Scientist: The target is a bacterial phenylacetic acid degradation-like protein: MAAIWTRPISCEILHQLHEGTAVRQLGIEFTEVGDDFIAARVPVDARTKQPYGLLHGGVSVVLAETLGSCGAAFTCPDGHRAVGLDINANHLKGATQGWVTGVTRPVHIGRSTQVWHIDLRNEAGELTCVSRITMSVLAPR

The starting antibody Fv, numbered sequentially along its heavy (H:) and light (L:) chains, is: VH: QVQLVQSGAEVKKPGASVKVSCKASGYSSRSLSFHWVRQAPGQGLEYMGWILYVFDKTNYAQKFQGRVTMTRDTSISTVYMEVRRLRSDDTAVYYCATRQKGLKVWGQGTLVTVSS VL: DIVMTQSPSSLSASVGDRVTITCRASQNIYNNLHWYQHEPGKAPKLLIYAASNLAGGVTSRFSGSGSGTDFTLTISTLQPEDFATYYCLQDYGFPYTFGGGTKVDIK

Computed backbone of the complex, before any changes:
Amino acid sequence: MAAIWTRPISCEILHQLHEGTAVRQLGIEFTEVGDDFIAARVPVDARTKQPYGLLHGGVSVVLAETLGSCGAAFTCPDGHRAVGLDINANHLKGATQGWVTGVTRPVHIGRSTQVWHIDLRNEAGELTCVSRITMSVLAPR
Amino acid sequence: QVQLVQSGAEVKKPGASVKVSCKASGYSSRSLSFHWVRQAPGQGLEYMGWILYVFDKTNYAQKFQGRVTMTRDTSISTVYMEVRRLRSDDTAVYYCATRQKGLKVWGQGTLVTVSS
Amino acid sequence: DIVMTQSPSSLSASVGDRVTITCRASQNIYNNLHWYQHEPGKAPKLLIYAASNLAGGVTSRFSGSGSGTDFTLTISTLQPEDFATYYCLQDYGFPYTFGGGTKVDIK
């Protein structure tokens, strides 16, 4: 059985690619790369909370966007780029401490369009956010 | 499982350049970032920068920007670190390392001596 | 650059002593702090990662604590093989930076 990735991928590759970005600043860590999924987590602390002490909904979207964008970038053909078109998110439960973990899986890997699904969960395994991102696959210029 | 073997010690004159190799073995060598750290005699450890092996992407600490170049040869699983325009204060043991929550696997070190 | 201030720069201790070494970061680095042991003639060895997690194969005499800006490495019962220089490393912000080191010598 072959993994879906079109180029080498690992948590360390993803980490280094995101150095110097908002992803690093927010403390997002990639935790697992499987045959058809990527997992990452974000800490719930002073840098990620909104004014009332919950994980900021926008930070959940940053985690979801990051995961879906990585999925697309590592499944498109060599020389092609993946860029975000649209993301939506439904915030289902707040988080006040610990980590929120996201897992992304493909819904559709097409020639010009990809769709990735992201579930975010707290440490108890409860859904905190569900998200879908549409990515455009662009040919080399 | 990853092992890092570095090239041997070198003696250079000021103004010359040196290129240290770091050969990786193991299944994950192509998935790793490689980091370079040096230690001058009687000094602490000093971080220099990294190369992301598969994508040939680099990042250098500002002190070394313009004098250091990191490259790789994927056919022999080897990364290189070159320091140009050597000065006597570049005398140090140079280490390569791979990262997985901290710098976990280290090469044996390469002594580079710069003397007139 | 994030400055790591490590103290003390050296200390003398006897086998059996409890040893405490500290690092202070110039800004919040959360738990992105790692501890290394460095013996002359050898490569550095990872002891503690992410402030408090013991690296594989490392004796439980070593422990790490702290978060944010203040971090501590503790050796509970010093052994002959523990006489070395110890370094902290932050990898929160680039460039990654080491503390100045703590040399642990025989009293």

All structures and effects on binding here are a prediction model's presumably reasonable guesses, not measurements.

What does H:S29->E/L:Y92->F do?

Colleague: It is expected to help, and both replacements are kept. In CDR-L3, L:Y92 hydrogen-bonds to the backbone of target Q25, whereas phenylalanine, lacking the hydroxyl, bonds through its own backbone to target R24. Heavy position 29 has no steady contact either way, but either replacement could be responsible.

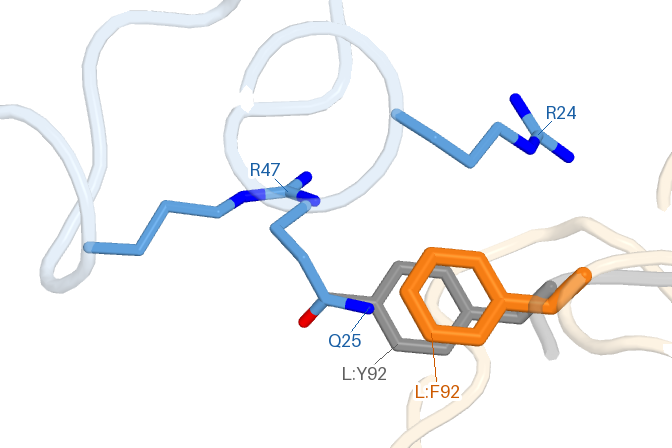
L:Y92->F beside target R24, Q25 and R47, with the old side chain gray, the new one orange and target residues blue. These views use one predicted model apiece and draw its polar contacts as dashes; the description keeps to bonds found in a majority of the models.

Scientist: What about L:F92->I/L:Y96->L, both in CDR-L3?

Colleague: Predicted affinity is far lower, so neither is kept. L:Y96 normally hydrogen-bonds to target Q16 and E19, which a leucine side chain cannot do. That is a plausible cause, though the variant cannot be placed reliably and also loses the L:F92 ring.

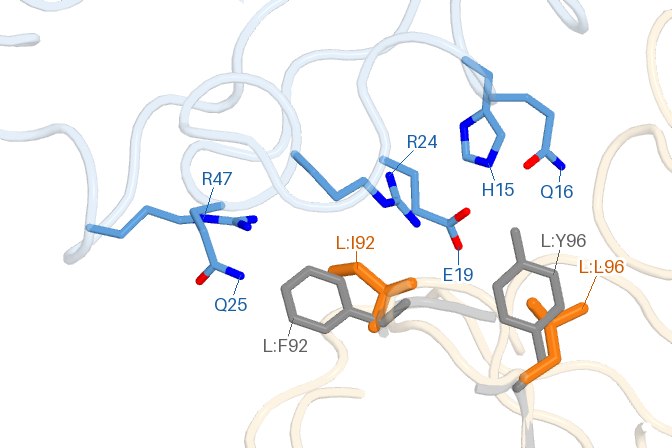
L:F92->I/L:Y96->L laid onto the earlier pose, near target Q16, E19 and R24.

Scientist: And H:S31->E/L:Y30->E, in each chain's first CDR?

Colleague: This pair is expected to hurt and is dropped. L:E30 trades tyrosine's packing against target R47 for a salt bridge, but H:E31 loses serine's backbone hydrogen bond to target S10. H:W50 also loses its packing with target E19, and H:F55 with target I13. The new charge pair apparently cannot compensate.

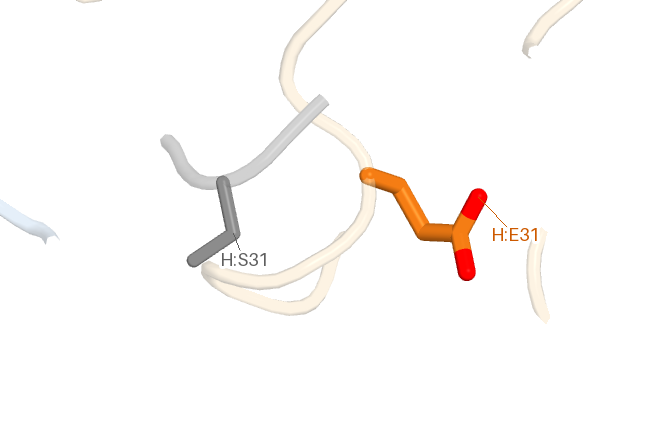
H:S31->E, with the old binder laid onto the new pose and no target residue close enough to draw.

Scientist: How does H:S31->Y fare?

Colleague: Predicted affinity rises, making this the best design so far. Tyrosine keeps the backbone bond to target S10 and lies against the target's P8, I9 and S10 loop. Covering surface that serine cannot reach probably outweighs the loss of H:S33's contacts with target E12.

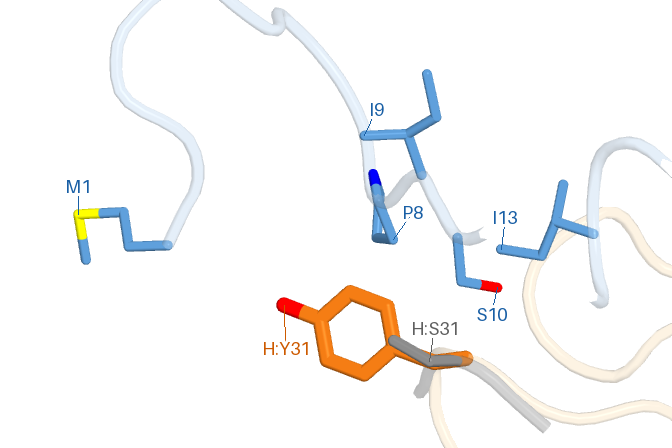
H:S31->Y beside target P8, I9, S10 and I13.

Scientist: What happens with H:S33->R/H:F55->Y?

Colleague: It is expected to hurt badly and is discarded. Beforehand, little H:S33 sits against target Q16, and H:F55, in CDR-H2, against target R7, I13 and F74. Arginine may crowd the helix, or the added hydroxyl may suit that largely nonpolar patch poorly. No dependable pose emerges to distinguish these possibilities.

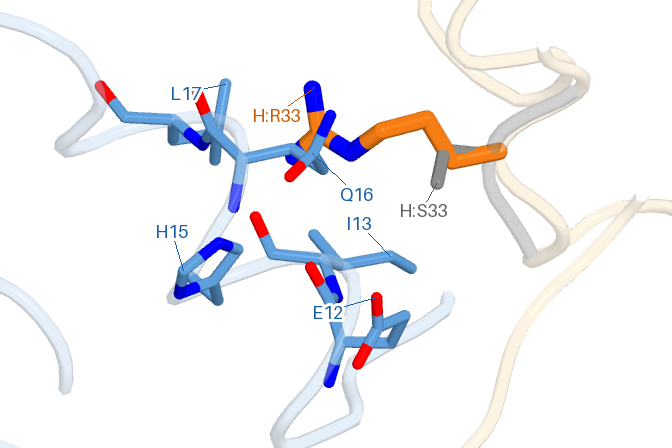
H:S33->R laid onto the earlier pose, near target E12, H15 and Q16.

Scientist: And H:R99->W/L:F92->I?

Colleague: Predicted affinity falls sharply, so both are left behind. H:R99, in CDR-H3, forms a salt bridge with target E12 and a hydrogen bond to target H15, while L:F92 rests against target R24. Losing the charge or the light-chain ring could each matter, but the variant's placement is uncertain.

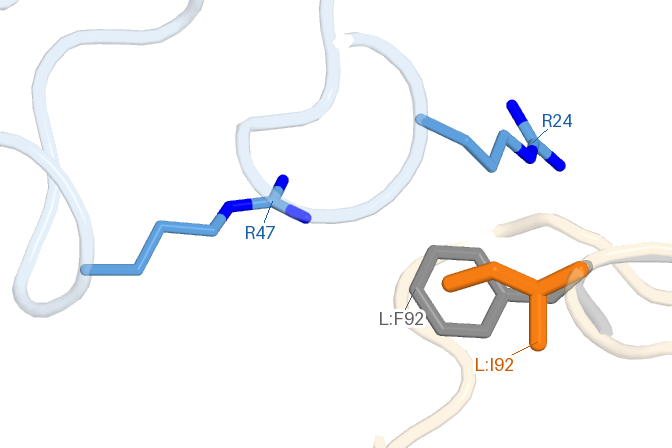
L:F92->I laid onto the earlier pose, near target R24 and R47.

Scientist: What comes of H:F55->L/H:Q100->K?

Colleague: This variant is expected to help and becomes the best design so far. Leucine stays hydrophobic but meets target L17 in place of R7, I13 and F74. H:Q100 only grazes target E12, and lysine finds no steady partner. H:S33 regains target E12, while L:N32 and L:F92 lose contacts with target R24. These mixed changes do not clearly explain the gain.

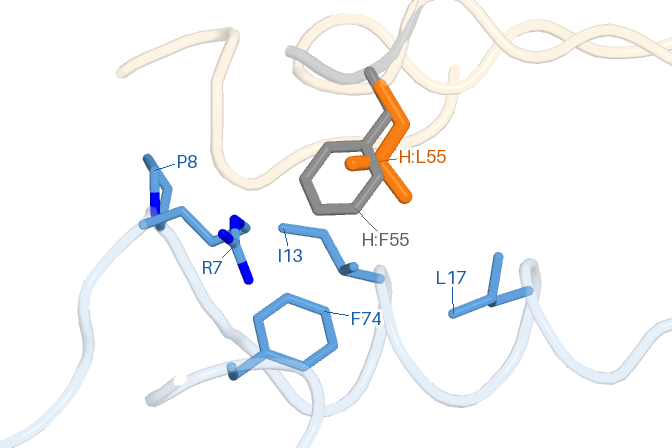
H:F55->L among target R7, I13, L17 and F74.

Scientist: How about H:N59->S/L:Y96->F?

Colleague: Predicted affinity is much lower, and the pair is rejected. H:N59 only brushes target E19, whereas L:Y96 hydrogen-bonds to target Q16 and E19. Phenylalanine keeps the ring but lacks the hydroxyl. Both variants removing that hydroxyl lack a reliable pose, which suggests it matters, although neither isolates it.

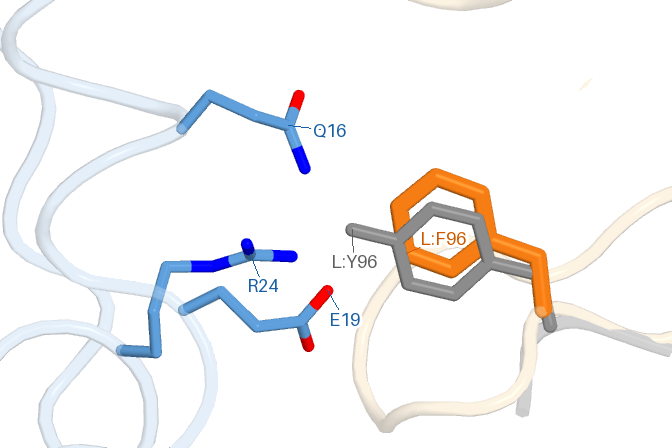
L:Y96->F laid onto the earlier pose, near target Q16, E19 and R24.

Scientist: What does H:L52->F/L:Y30->E give?

Colleague: A large drop in predicted affinity, so neither carries forward. H:L52, in CDR-H2, fits against I13, Q16 and L17 on the target helix, where a bulkier ring might not fit. The L:Y30 ring that meets target R47 is also gone. Without a trustworthy pose, the cause stays open.

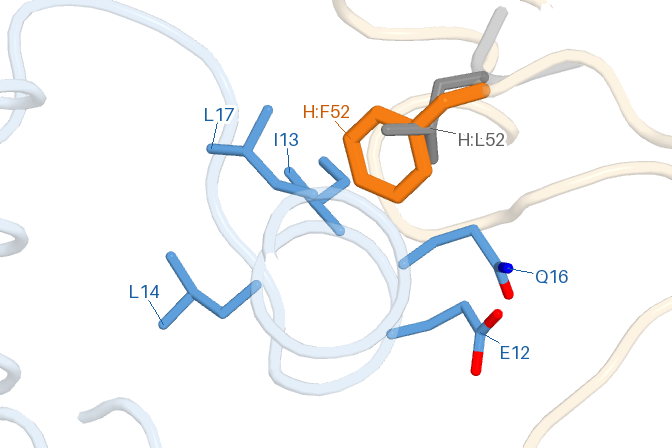
H:L52->F laid onto the earlier pose, near target I13, Q16 and L17.

Scientist: And H:R99->I/L:F94->Y?

Colleague: That is expected to hurt greatly and is set aside. Isoleucine cannot reproduce arginine's polar bonds to target E12 and H15, and tyrosine adds a hydroxyl where L:F94 meets target E19. No convincing pose results, as with the H:W99 variant, so arginine's loss is a shared suspect.

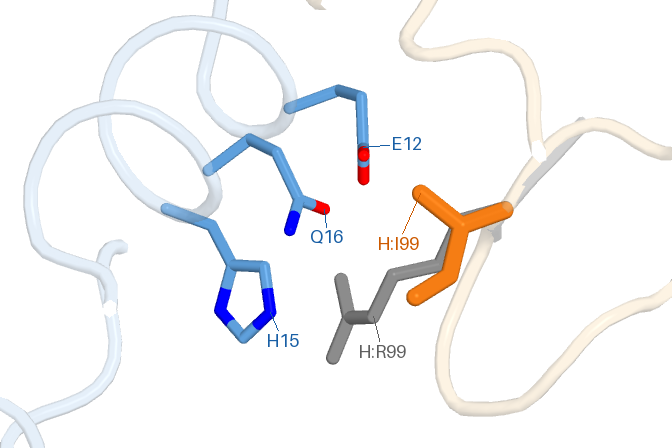
H:R99->I laid onto the earlier pose, near target E12, H15 and Q16.

Scientist: What about H:V54->G/L:N32->Y?

Colleague: Predicted affinity is higher, and both join the best design so far. In CDR-L1, L:N32 has no steady contact, but tyrosine lies against target R24, and aromatic rings generally suit arginine's flat, charged end. Glycine gives up valine's packing with target P8 and I13, yet neighboring H:L55 gains target R7 and F74, perhaps because the loop settles differently. L:F92 also regains target R24. Either replacement may drive the gain.

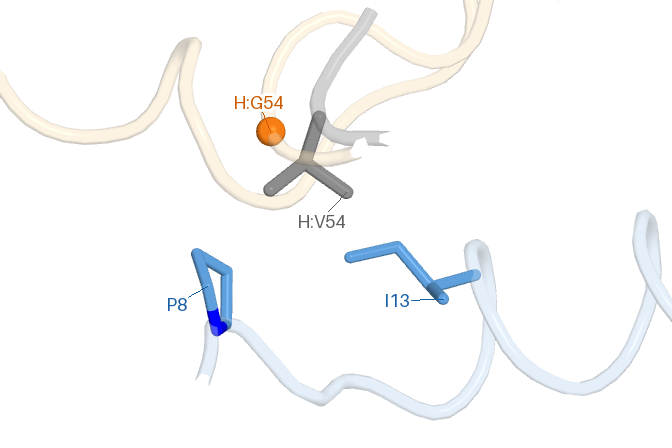
H:V54->G beside target P8 and I13.

Scientist: How does H:S33->N compare?

Colleague: It is expected to hurt, so serine stays. Serine simply rests against target Q16, while asparagine adds hydrogen bonds to its side chain and backbone. However, the binder shifts, and H:Y31 loses its packing with target P8 and I9 and its bond to target S10. Extra local bonds seem a poor trade for that loop contact.

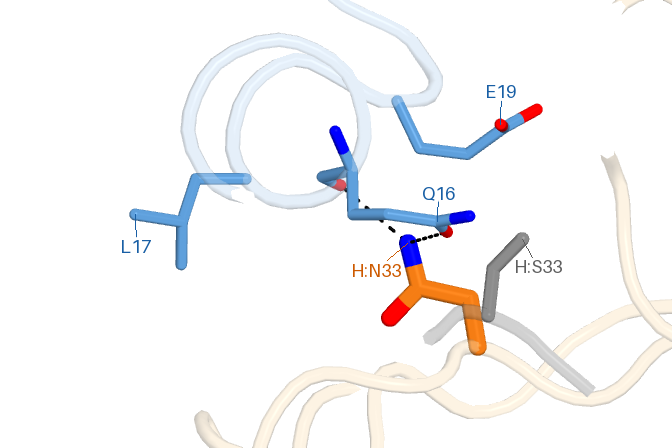
H:S33->N near target Q16, L17 and E19, with the old binder laid onto the new pose.

Scientist: And H:S28->N/L:F94->S?

Colleague: Predicted affinity goes down, and neither is retained. H:N28 just grazes target P8, where serine has no steady contact, and L:S94 loses the ring's packing against target E19. The pose moves, taking H:Y31 from the target loop toward target I13 and L17.

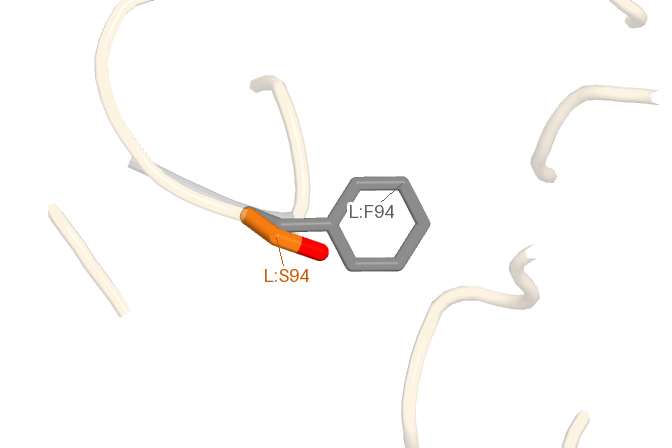
L:F94->S, with the old binder laid onto the new pose and no target residue within drawing range.

Scientist: What does L:Y30->T do?

Colleague: Predicted affinity is about unchanged, and tyrosine stays. Threonine hardly reaches target R47, which the ring lies against, while H:S33 picks up packing with target E12. The ring's contact therefore looks dispensable.

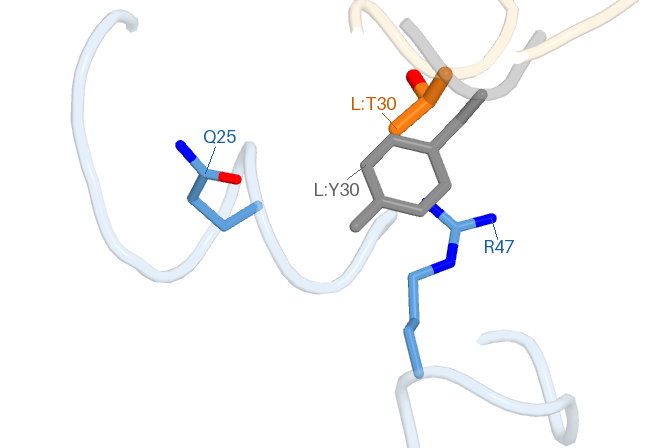
L:Y30->T beside target Q25 and R47.

Scientist: And L:F94->S alone?

Colleague: It is expected to hurt, so phenylalanine remains. Packing against target E19 disappears, the binder shifts, and H:Y31 again leaves the target loop. This happens without H:S28->N, suggesting that the CDR-L3 ring helps position the whole binder.

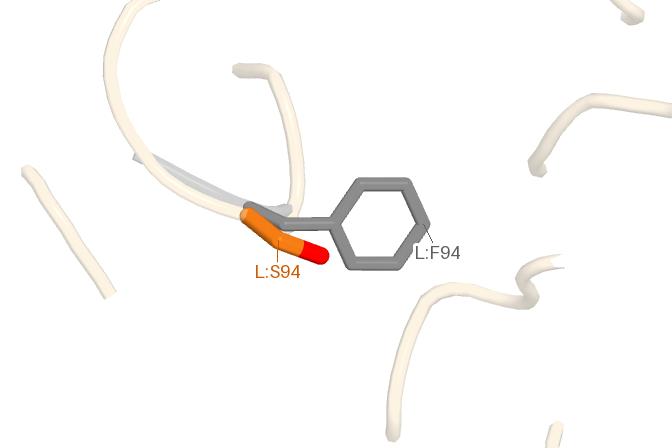
L:F94->S alone, with the old binder laid onto the new pose and no target residue near enough to show.

Scientist: Which design is best overall?

Colleague: The one carrying H:S29->E/H:S31->Y/H:V54->G/H:F55->L/H:Q100->K/L:N32->Y/L:Y92->F, whose predicted affinity is far higher than the starting design's: VH: QVQLVQSGAEVKKPGASVKVSCKASGYSERYLSFHWVRQAPGQGLEYMGWILYGLDKTNYAQKFQGRVTMTRDTSISTVYMEVRRLRSDDTAVYYCATRKKGLKVWGQGTLVTVSS VL: DIVMTQSPSSLSASVGDRVTITCRASQNIYNYLHWYQHEPGKAPKLLIYAASNLAGGVTSRFSGSGSGTDFTLTISTLQPEDFATYYCLQDFGFPYTFGGGTKVDIK

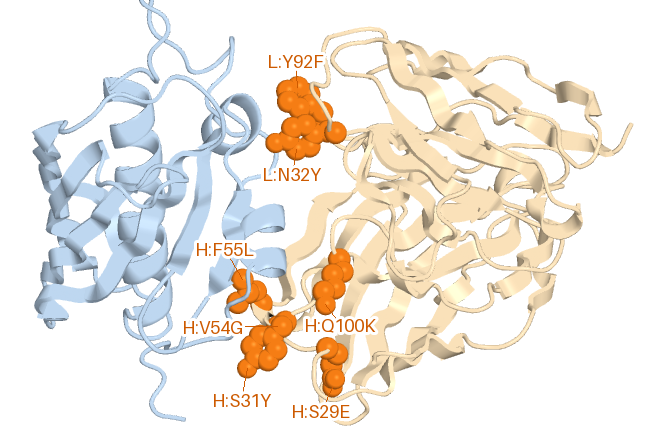
The final complex, with the target pale blue, the binder pale orange and side chains that differ from the start as orange spheres.

Scientist: What does this target want from a binder?

Colleague: The predictions favor an aromatic H:Y31 on the target's P8 to S10 loop, and medium-sized hydrophobic side chains, H:L52 and H:L55, against target I13 and L17. Along the same helix, they favor positive H:R99 at target E12 and H15, and the rings of H:W50, L:F94 and L:Y96 around target E19, with the tyrosine hydroxyl intact. Aromatic L:Y32 and L:F92 cover target R24.

Single replacements support H:Y31, L:F94 and a small H:S33, and show that light position 30 tolerates threonine. The other preferences rest on paired replacements or modelled contacts. The predictions argue against enlarging H:S33 or H:L52, shrinking L:F94 to serine, stripping the polar groups from H:R99 or L:Y96, and adding a hydrogen bond or salt bridge at the expense of existing packing.